# Shaping an antibody Fv against a RelE/ParE family toxin

The target, a type II toxin-antitoxin system RelE/ParE family toxin from a Rubrobacteraceae bacterium: MGTSSPKRRLFVNRAGVESLLELPKNIQRQALRKMGTVEAAPESAGYPLRKPLQGFRGIHSGRYRIIWRLLTLAEGEVAAEVVYVGIRSEGAQRDAYAELQKHFNALDL

The starting antibody Fv: VH: EVQLQESGPSLVKPSQTLSLTCSVTGDSVDSGDWSWIRKFPGNKLEYMGYIESYGGEYYHPSLKSRISITRDTSKNQYYLQLNSVTTEDTATYYCASDFLDVWGAGTTVTVSS VL: DIVLTQSPATLSVTPGDSVSLSCRASQSVDNQLHWYQQKSHESPRLLIKYANQLESGIPSRFSGSGSGTDFTLSINSVETEDFGMYFCQQEFDDPFTFGGGTKLEIK

Here is the predicted structure of the unmutated complex.
Amino acid sequence: MGTSSPKRRLFVNRAGVESLLELPKNIQRQALRKMGTVEAAPESAGYPLRKPLQGFRGIHSGRYRIIWRLLTLAEGEVAAEVVYVGIRSEGAQRDAYAELQKHFNALDL
Amino acid sequence: EVQLQESGPSLVKPSQTLSLTCSVTGDSVDSGDWSWIRKFPGNKLEYMGYIESYGGEYYHPSLKSRISITRDTSKNQYYLQLNSVTTEDTATYYCASDFLDVWGAGTTVTVSS
Amino acid sequence: DIVLTQSPATLSVTPGDSVSLSCRASQSVDNQLHWYQQKSHESPRLLIKYANQLESGIPSRFSGSGSGTDFTLSINSVETEDFGMYFCQQEFDDPFTFGGGTKLEIK
Repeated sequence: MGTSSPKRRLFVNRAGVESLLELPKNIQRQALRKMGTVEAAPESAGYPLRKPLQGFRGIHSGRYRIIWRLLTLAEGEVAAEVVYVGIRSEGAQRDAYAELQKHFNALDL
Repeated sequence: EVQLQESGPSLVKPSQTLSLTCSVTGDSVDSGDWSWIRKFPGNKLEYMGYIESYGGEYYHPSLKSRISITRDTSKNQYYLQLNSVTTEDTATYYCASDFLDVWGAGTTVTVSS
Repeated sequence: DIVLTQSPATLSVTPGDSVSLSCRASQSVDNQLHWYQQKSHESPRLLIKYANQLESGIPSRFSGSGSGTDFTLSINSVETEDFGMYFCQQEFDDPFTFGGGTKLEIK
């Protein structure tokens, strides 16, 4: 009779899924576990990013980053939209923040 | 070439705040990623934390309640602040680039009454 | 926490010997394992990143191998400037941890 299904507070968009699936399997599992932390507290988990990535949040899993932005759901509840999962590497090539910035500039804002 | 140099007190009393400065030359502190590492007596190394140009940060969980890493672009420096120190915080403190390929010379801090 | 166990604690060798230093992780760290050297009165120096990638400026007598839980730093024909401490470090999961070190000393 009561509520048996909690609301989902985390979603992974297409770019997020594609980036996640390119990672080694053990990293994928680690990232999925860390997404539980993000789902529990989308507004306060991790850290806010600075310009030019202002408006996104990140959390680390070792040298890997999970990057999301906030969604407002029905009735005002907040959820996470994971937009990218990638490695922090020295230099720009395949760096998670650099890759997100390229997609951000190409698609929006 | 990037060079890092630590500065700060060599002696701090228990319960006080340890404040260290890392002076950066050869790169902008605002565009780089910067770490603090310490080495305890007995050769045990601890990765204390880092800050990133894009706003990312990491702090060792055991330090998270009392550590802060910040930067000042006008002086091209970044800082370690460690509150409520005890004798167990006695160590040699190093600043380093985030991927630990460039290190400062280290500064030894003793916490003692 | 991921524990990195380095062995042996001390390795005594004669210059010209070839040696291997072990680092064992308490769980898989994939290839997120790095090696550092620290000589007396110096700061640490990165030697090997990502298990087997030699850092720029490091002599080719150094090499790294392994993945998962078992890692080896090899020094082919030890030179007198190689004596000192060697540490492994993982960045696979939080907290980032270092091994306890191996002291390479002259016999």

The site is rich in arginine, with Arg50, Arg63 and Arg88 in loops and Arg65 on a strand. Around them lie strand residues His60 and Tyr64, the loop residue Glu90, and helical positions including Asn26, Gln30, Tyr97 and Gln101. Binder residues carry a VH or VL prefix, while target residues have none. Numbering is sequential along each chain rather than following an antibody scheme.

All structures and effects here are predicted, and real binding may differ. Each round is compared with the best design so far, called the reference.

## Round 1: VH Tyr54His and VH Asp98Glu

Together, these replacements are expected to leave affinity about the same. In CDR-H2, histidine keeps the main-chain hydrogen bond to Arg50 and the packing against Leu53 and Tyr97, but gives up tyrosine's contact with Pro52 and hydrogen bond to Gln101. In CDR-H3, the longer glutamate retains its salt bridge to Arg63 and also reaches Arg65 and Arg88. A loss and a gain may be cancelling. The starting design remains the reference.

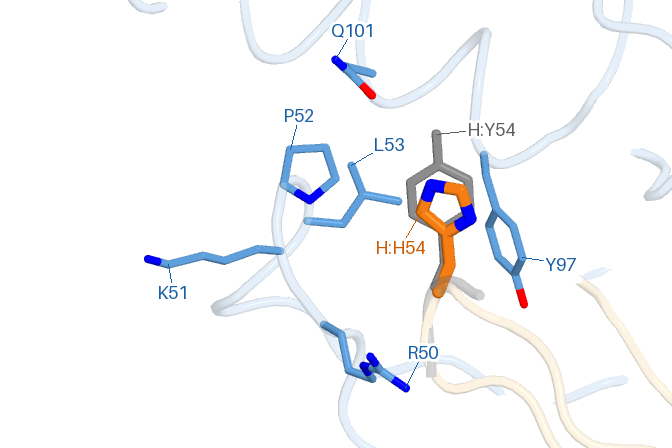
VH Tyr54His near Arg50, Pro52, Leu53, Tyr97 and Gln101, with the old side chain in gray, the new one in orange and target residues in blue. Here and below, any dashes link polar atoms that lie close in one sampled model; only those that persist from model to model count as bonds in the text.

## Round 2: VH Tyr54Asn, VH Phe99Val and VL Asp94Tyr

This combination is expected to reduce affinity sharply, and the model cannot place the binder reliably. In the reference, VH Tyr54 rests against Leu53 and Tyr97, VH Phe99 in CDR-H3 lies across Arg63 and the Arg88 to Glu90 loop, and VL Asp94 in CDR-L3 hydrogen-bonds to His60. Removing aromatic surface while adding bulk elsewhere could disturb all these patches, so no single replacement can be blamed. None is kept.

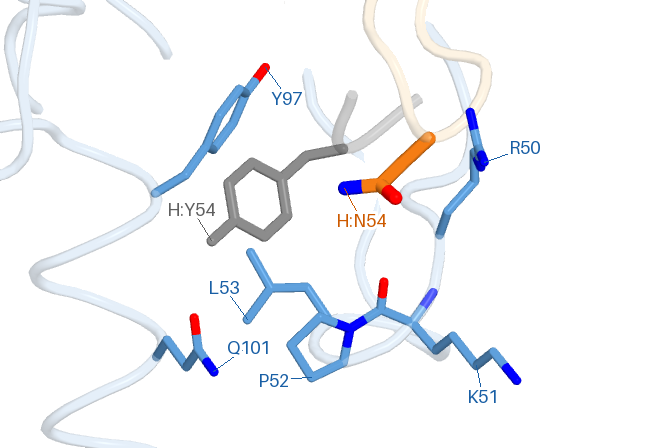
VH Tyr54Asn, laid onto the earlier design's pose, near Arg50, Leu53, Tyr97 and Gln101.

## Round 3: VL Gln32Tyr

Tyrosine at this CDR-L1 position is expected to reduce affinity. Glutamine only grazes Arg63 and Tyr64, whereas the ring packs against Tyr64 and Ile87 and hydrogen-bonds to Tyr64. However, VH Asp98 loses its backbone hydrogen bond to Arg63. Accommodating the ring may unsettle the fit around that arginine, and the replacement is dropped.

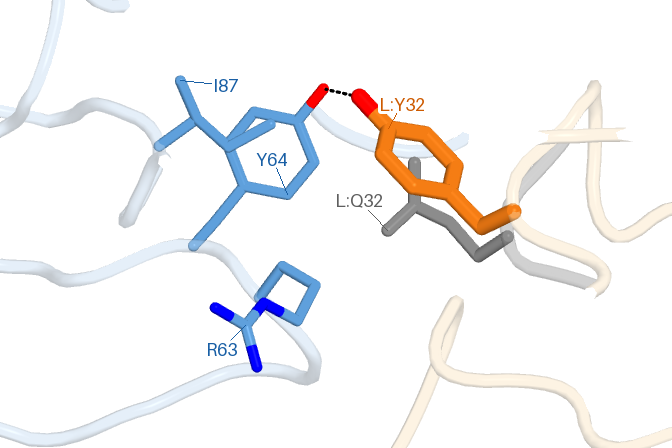
VL Gln32Tyr beside Arg63, Tyr64 and Ile87.

## Round 4: VH Tyr54His

On its own, this replacement is expected to reduce affinity. The smaller ring again holds Arg50, Leu53 and Tyr97 but lets go of Pro52 and Gln101, which plausibly explains the cost. By comparison, VH Asp98Glu seems to have compensated in round 1. The reference stands.

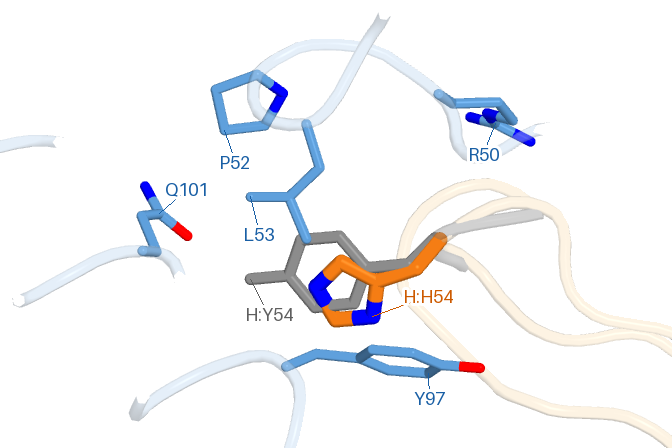
VH Tyr54His with Arg50, Pro52, Leu53, Tyr97 and Gln101.

## Round 5: VH Tyr50Leu and VH Tyr54His

The pair is expected to enhance affinity. Histidine makes the same contacts as before, while leucine, also in CDR-H2, surrenders tyrosine's hydrogen bond to Arg65 and sits only loosely against His60 and Arg65. In CDR-L3, VL Asp94 gains a hydrogen bond to the Gly62 backbone and VL Phe96 packs against His60, although VL Phe92 slips off Gln30.

Since histidine alone was unfavorable, the benefit points to leucine, perhaps because a smaller side chain lets CDR-L3 settle against the target. Both replacements enter the reference.

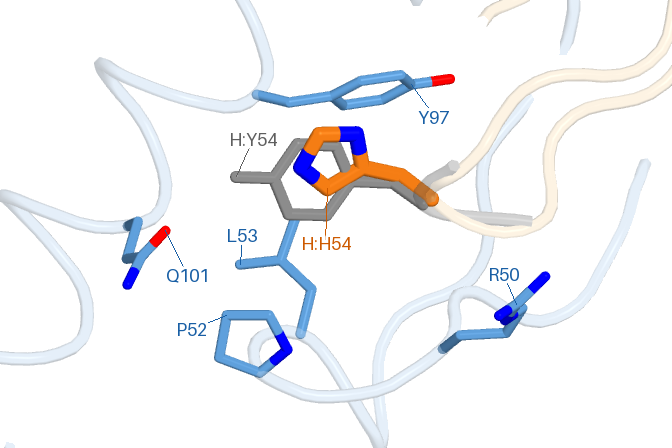
VH Tyr54His among Arg50, Pro52, Leu53, Tyr97 and Gln101.

## Round 6: VH Asp101Arg

A reduction in affinity is expected from this charge reversal in CDR-H3. Aspartate sits close to the similarly charged Glu90, and arginine instead packs against it and forms a salt bridge. That looks favorable, so the contacts do not explain the result. The aspartate stays.

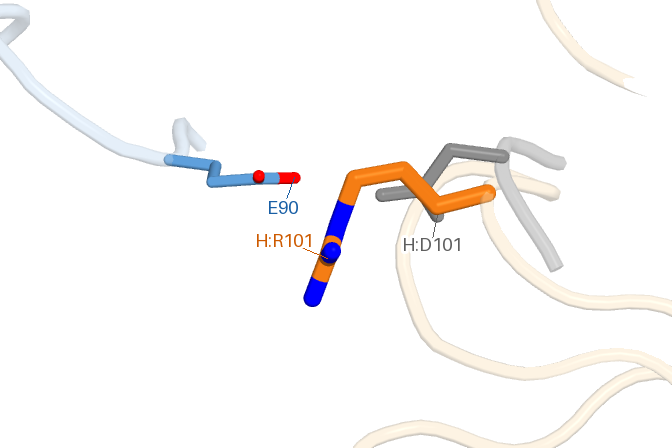
VH Asp101Arg next to Glu90.

## Round 7: VL Gln32Leu

Leucine here is expected to enhance affinity. Where glutamine skims Arg63, Tyr64 and Ile87, leucine packs against Arg63, and VL Asp94 also closes onto His60. An arginine's hydrocarbon stem and flat guanidinium face can both take nonpolar contacts. Leucine may supply these without the disturbance that accompanied tyrosine in round 3. This design becomes the reference.

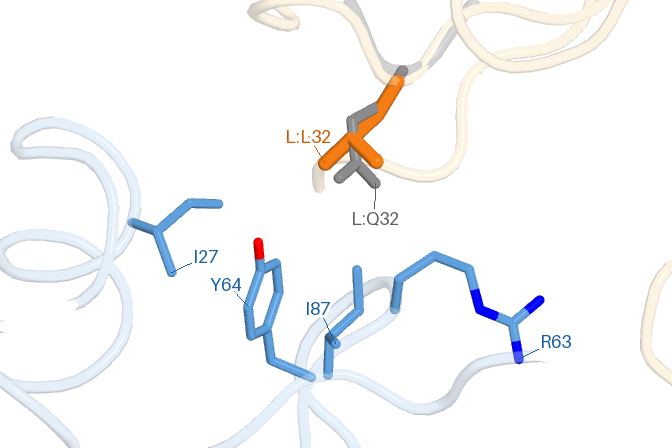
VL Gln32Leu with Ile27, Arg63, Tyr64 and Ile87.

## Round 8: VH Asp98Glu, VH Asp101Asn and VL Tyr50Phe

These replacements together are expected to enhance affinity. VH Glu98 trades the aspartate's salt bridge with Arg63 for bridges to Arg65 and Arg88. VH Asn101 removes a negative charge beside Glu90 and hydrogen-bonds to it. In CDR-L2, VL Phe50 packs against Arg63, where tyrosine only brushed Arg63 and Arg88. Each is chemically sensible, but their contributions cannot be separated. All are carried into the new reference.

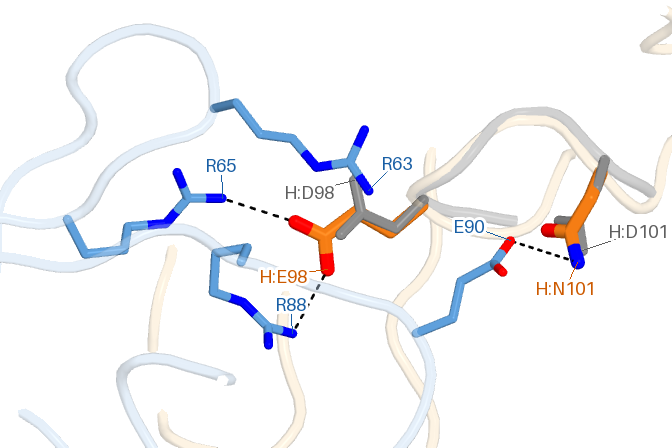
VH Asp98Glu and VH Asp101Asn with Arg63, Arg65, Arg88 and Glu90.

## Round 9: VH Glu52Asp

Shortening this CDR-H2 acid is expected to reduce affinity. Aspartate preserves the salt bridges to Arg65 and Arg88, along with the hydrogen bond and packing at Tyr97. The differences are elsewhere: VH Asp30 gains a backbone hydrogen bond to Arg50 and VL Phe92 regains Gln30, but VL Leu32 leaves Arg63 and VL Asp94 leaves Ser61. The Fv may have to shift for the shorter acid to reach its partners. Glutamate is retained.

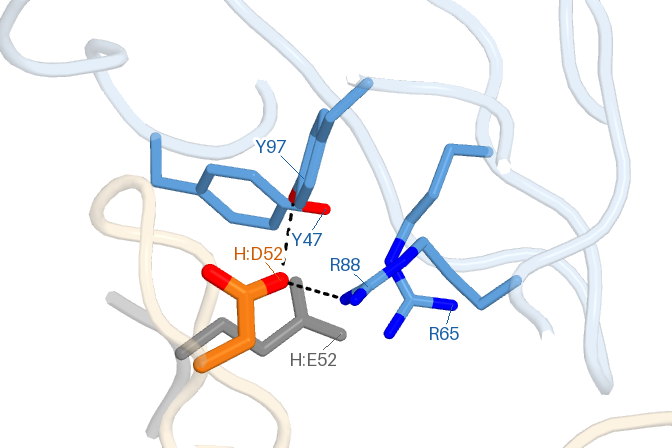
VH Glu52Asp among Tyr47, Arg65, Arg88 and Tyr97.

## Round 10: VH Leu50Val

Little change in affinity is expected with valine. It stays loosely against His60 and no longer reaches Arg65, while VL Phe92 recovers its packing on Gln30. This fits the idea that the position mainly needs to leave room. The reference keeps leucine.

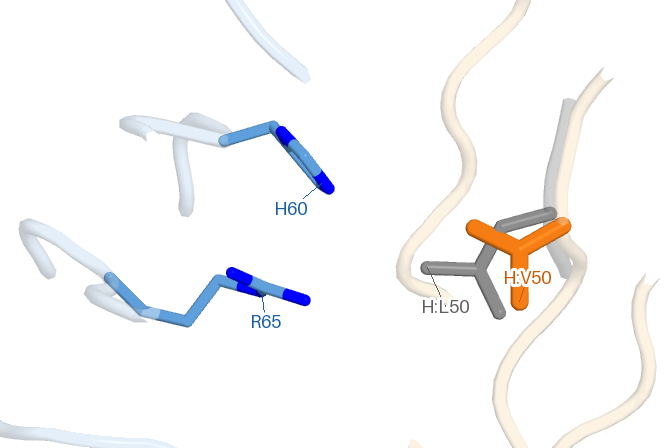
VH Leu50Val near His60 and Arg65.

## Round 11: VH His54Tyr

Restoring tyrosine is expected to leave affinity essentially unchanged. The contact with Pro52 and hydrogen bond to Gln101 return, yet the advantage implied by round 4 does not. Those contacts may matter less now that other parts of the interface have changed. Histidine remains in the reference.

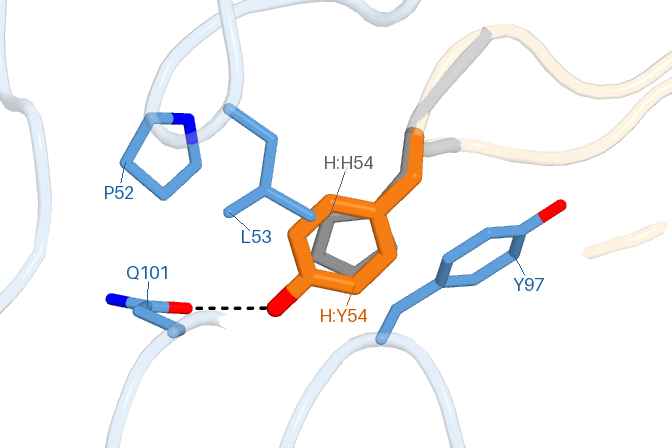
VH His54Tyr with Pro52, Leu53, Tyr97 and Gln101.

## Round 12: VH Leu50Arg

Arginine is expected to reduce affinity greatly. It puts a long, positive side chain next to Arg65, where leucine was an unobtrusive neighbor. VH Glu57 loses its packing on Tyr47, VL Leu32 comes off Arg63, and VL Asp94 loses its hydrogen bond to His60. Repulsion and bulk probably both contribute, and the replacement is discarded.

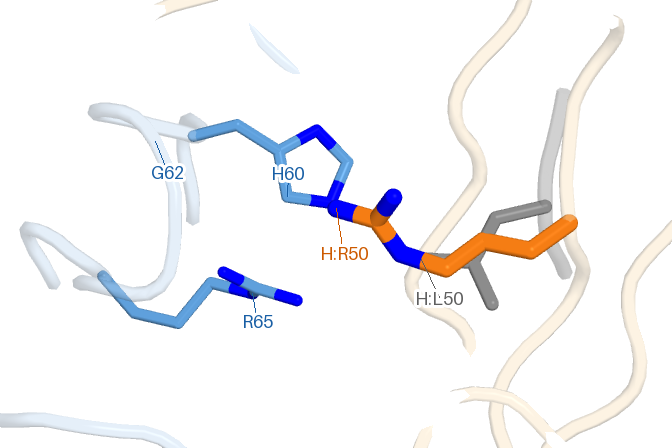
VH Leu50Arg beside His60, Gly62 and Arg65.

## Round 13: VH Asp33Trp

A large reduction in affinity is expected from this CDR-H1 replacement. Tryptophan packs against Arg63 and Arg88 but forfeits aspartate's salt bridge to Arg88. VH Glu98 abandons Arg65 and Arg88 for Arg63 and the Glu90 backbone, and VH Ser53 swaps its backbone hydrogen bond with Arg50 for a hydrogen bond to Arg88. The new contacts apparently cannot make up for the disrupted charge network. The reference is unchanged.

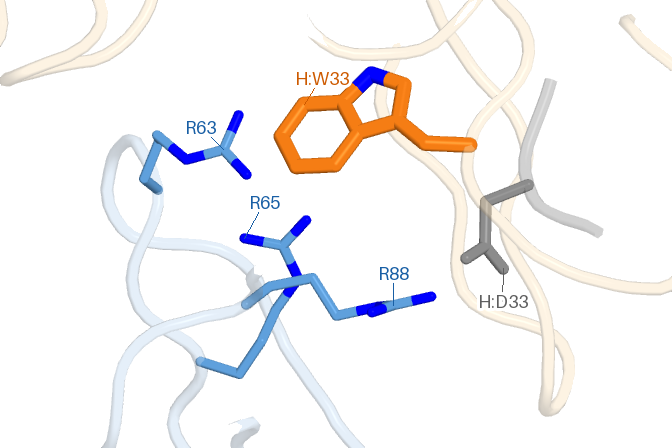
VH Asp33Trp among Arg63, Arg65 and Arg88.

## Round 14: VH Asp33Glu, VH Gly56Asn and VL Leu32Met

This set is expected to reduce affinity severely, and it yields no trustworthy binding geometry. In the reference, VH Asp33 pairs with Arg88, VL Leu32 packs against Arg63, and VH Gly56 in CDR-H2 lightly contacts Tyr47, Leu49 and Tyr97. Every replacement lengthens or adds a side chain, and losing glycine also restricts the backbone. Crowding is plausible, but the cause is unresolved. None is adopted.

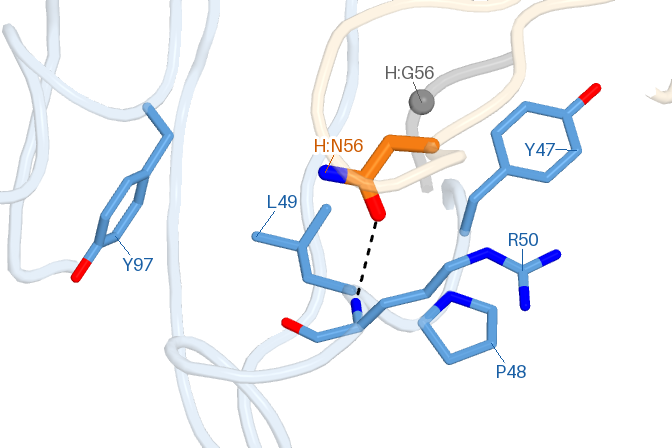
VH Gly56Asn near Tyr47, Pro48, Leu49, Arg50 and Tyr97.

## Round 15: VL Asp30Pro and VL Glu91Tyr

Affinity is expected to fall steeply with this pair, and the binder's placement is again uncertain. In the reference, VL Asp30 in CDR-L1 packs against Asn26 and hydrogen-bonds to it. VL Glu91 in CDR-L3 holds Arg63 through a salt bridge, packing and a main-chain hydrogen bond. Both replacements remove an acid facing a basic target, and proline may also reshape its loop. Either could be responsible, and neither is kept.

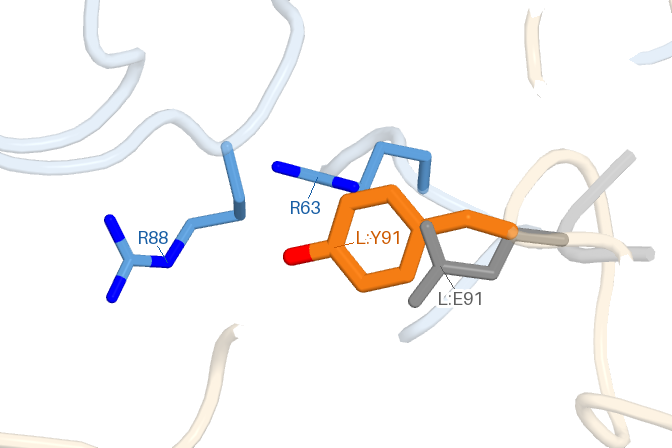
VL Glu91Tyr, laid onto the earlier design's pose, near Arg63 and Arg88.

## What the target wants

The best design is the reference from round 8, carrying VH Tyr50Leu, VH Tyr54His, VH Asp98Glu, VH Asp101Asn, VL Gln32Leu and VL Tyr50Phe. Its interface is modelled with confidence, and its predicted affinity is far higher than that of the start.

The final sequence: VH: EVQLQESGPSLVKPSQTLSLTCSVTGDSVDSGDWSWIRKFPGNKLEYMGLIESHGGEYYHPSLKSRISITRDTSKNQYYLQLNSVTTEDTATYYCASEFLNVWGAGTTVTVSS VL: DIVLTQSPATLSVTPGDSVSLSCRASQSVDNLLHWYQQKSHESPRLLIKFANQLESGIPSRFSGSGSGTDFTLSINSVETEDFGMYFCQQEFDDPFTFGGGTKLEIK

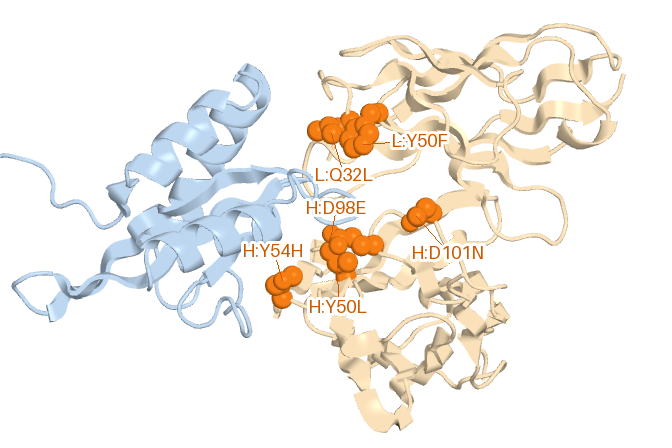
The whole final complex, with the target in pale blue, the binder in pale orange and side chains that differ from the start as orange spheres.

The predictions favor acids of the right length facing the arginines: VH Asp33 for Arg88, with VH Glu52 and VH Glu98 spanning Arg65 and Arg88. Arg63 is best served by both charge and nonpolar cover, from VL Glu91 together with VL Leu32, VL Phe50 and VH Phe99.

Around this core, the models favor a modest aliphatic residue at VH 50, either leucine or valine, and accept histidine or tyrosine at VH 54 against Leu53 and Tyr97. VL Asp94 and VL Phe96 hold the His60 to Gly62 stretch, and neutral VH Asn101 suits Glu90, although their individual contributions are untested.

The predictions argue against arginine at VH 50 or VH 101, a large ring at VH 33 or VL 32, and a shorter acid at VH 52. They favor judging each replacement across the whole interface, because a new local contact can come at the expense of the fit around Arg63, Arg65 and Arg88.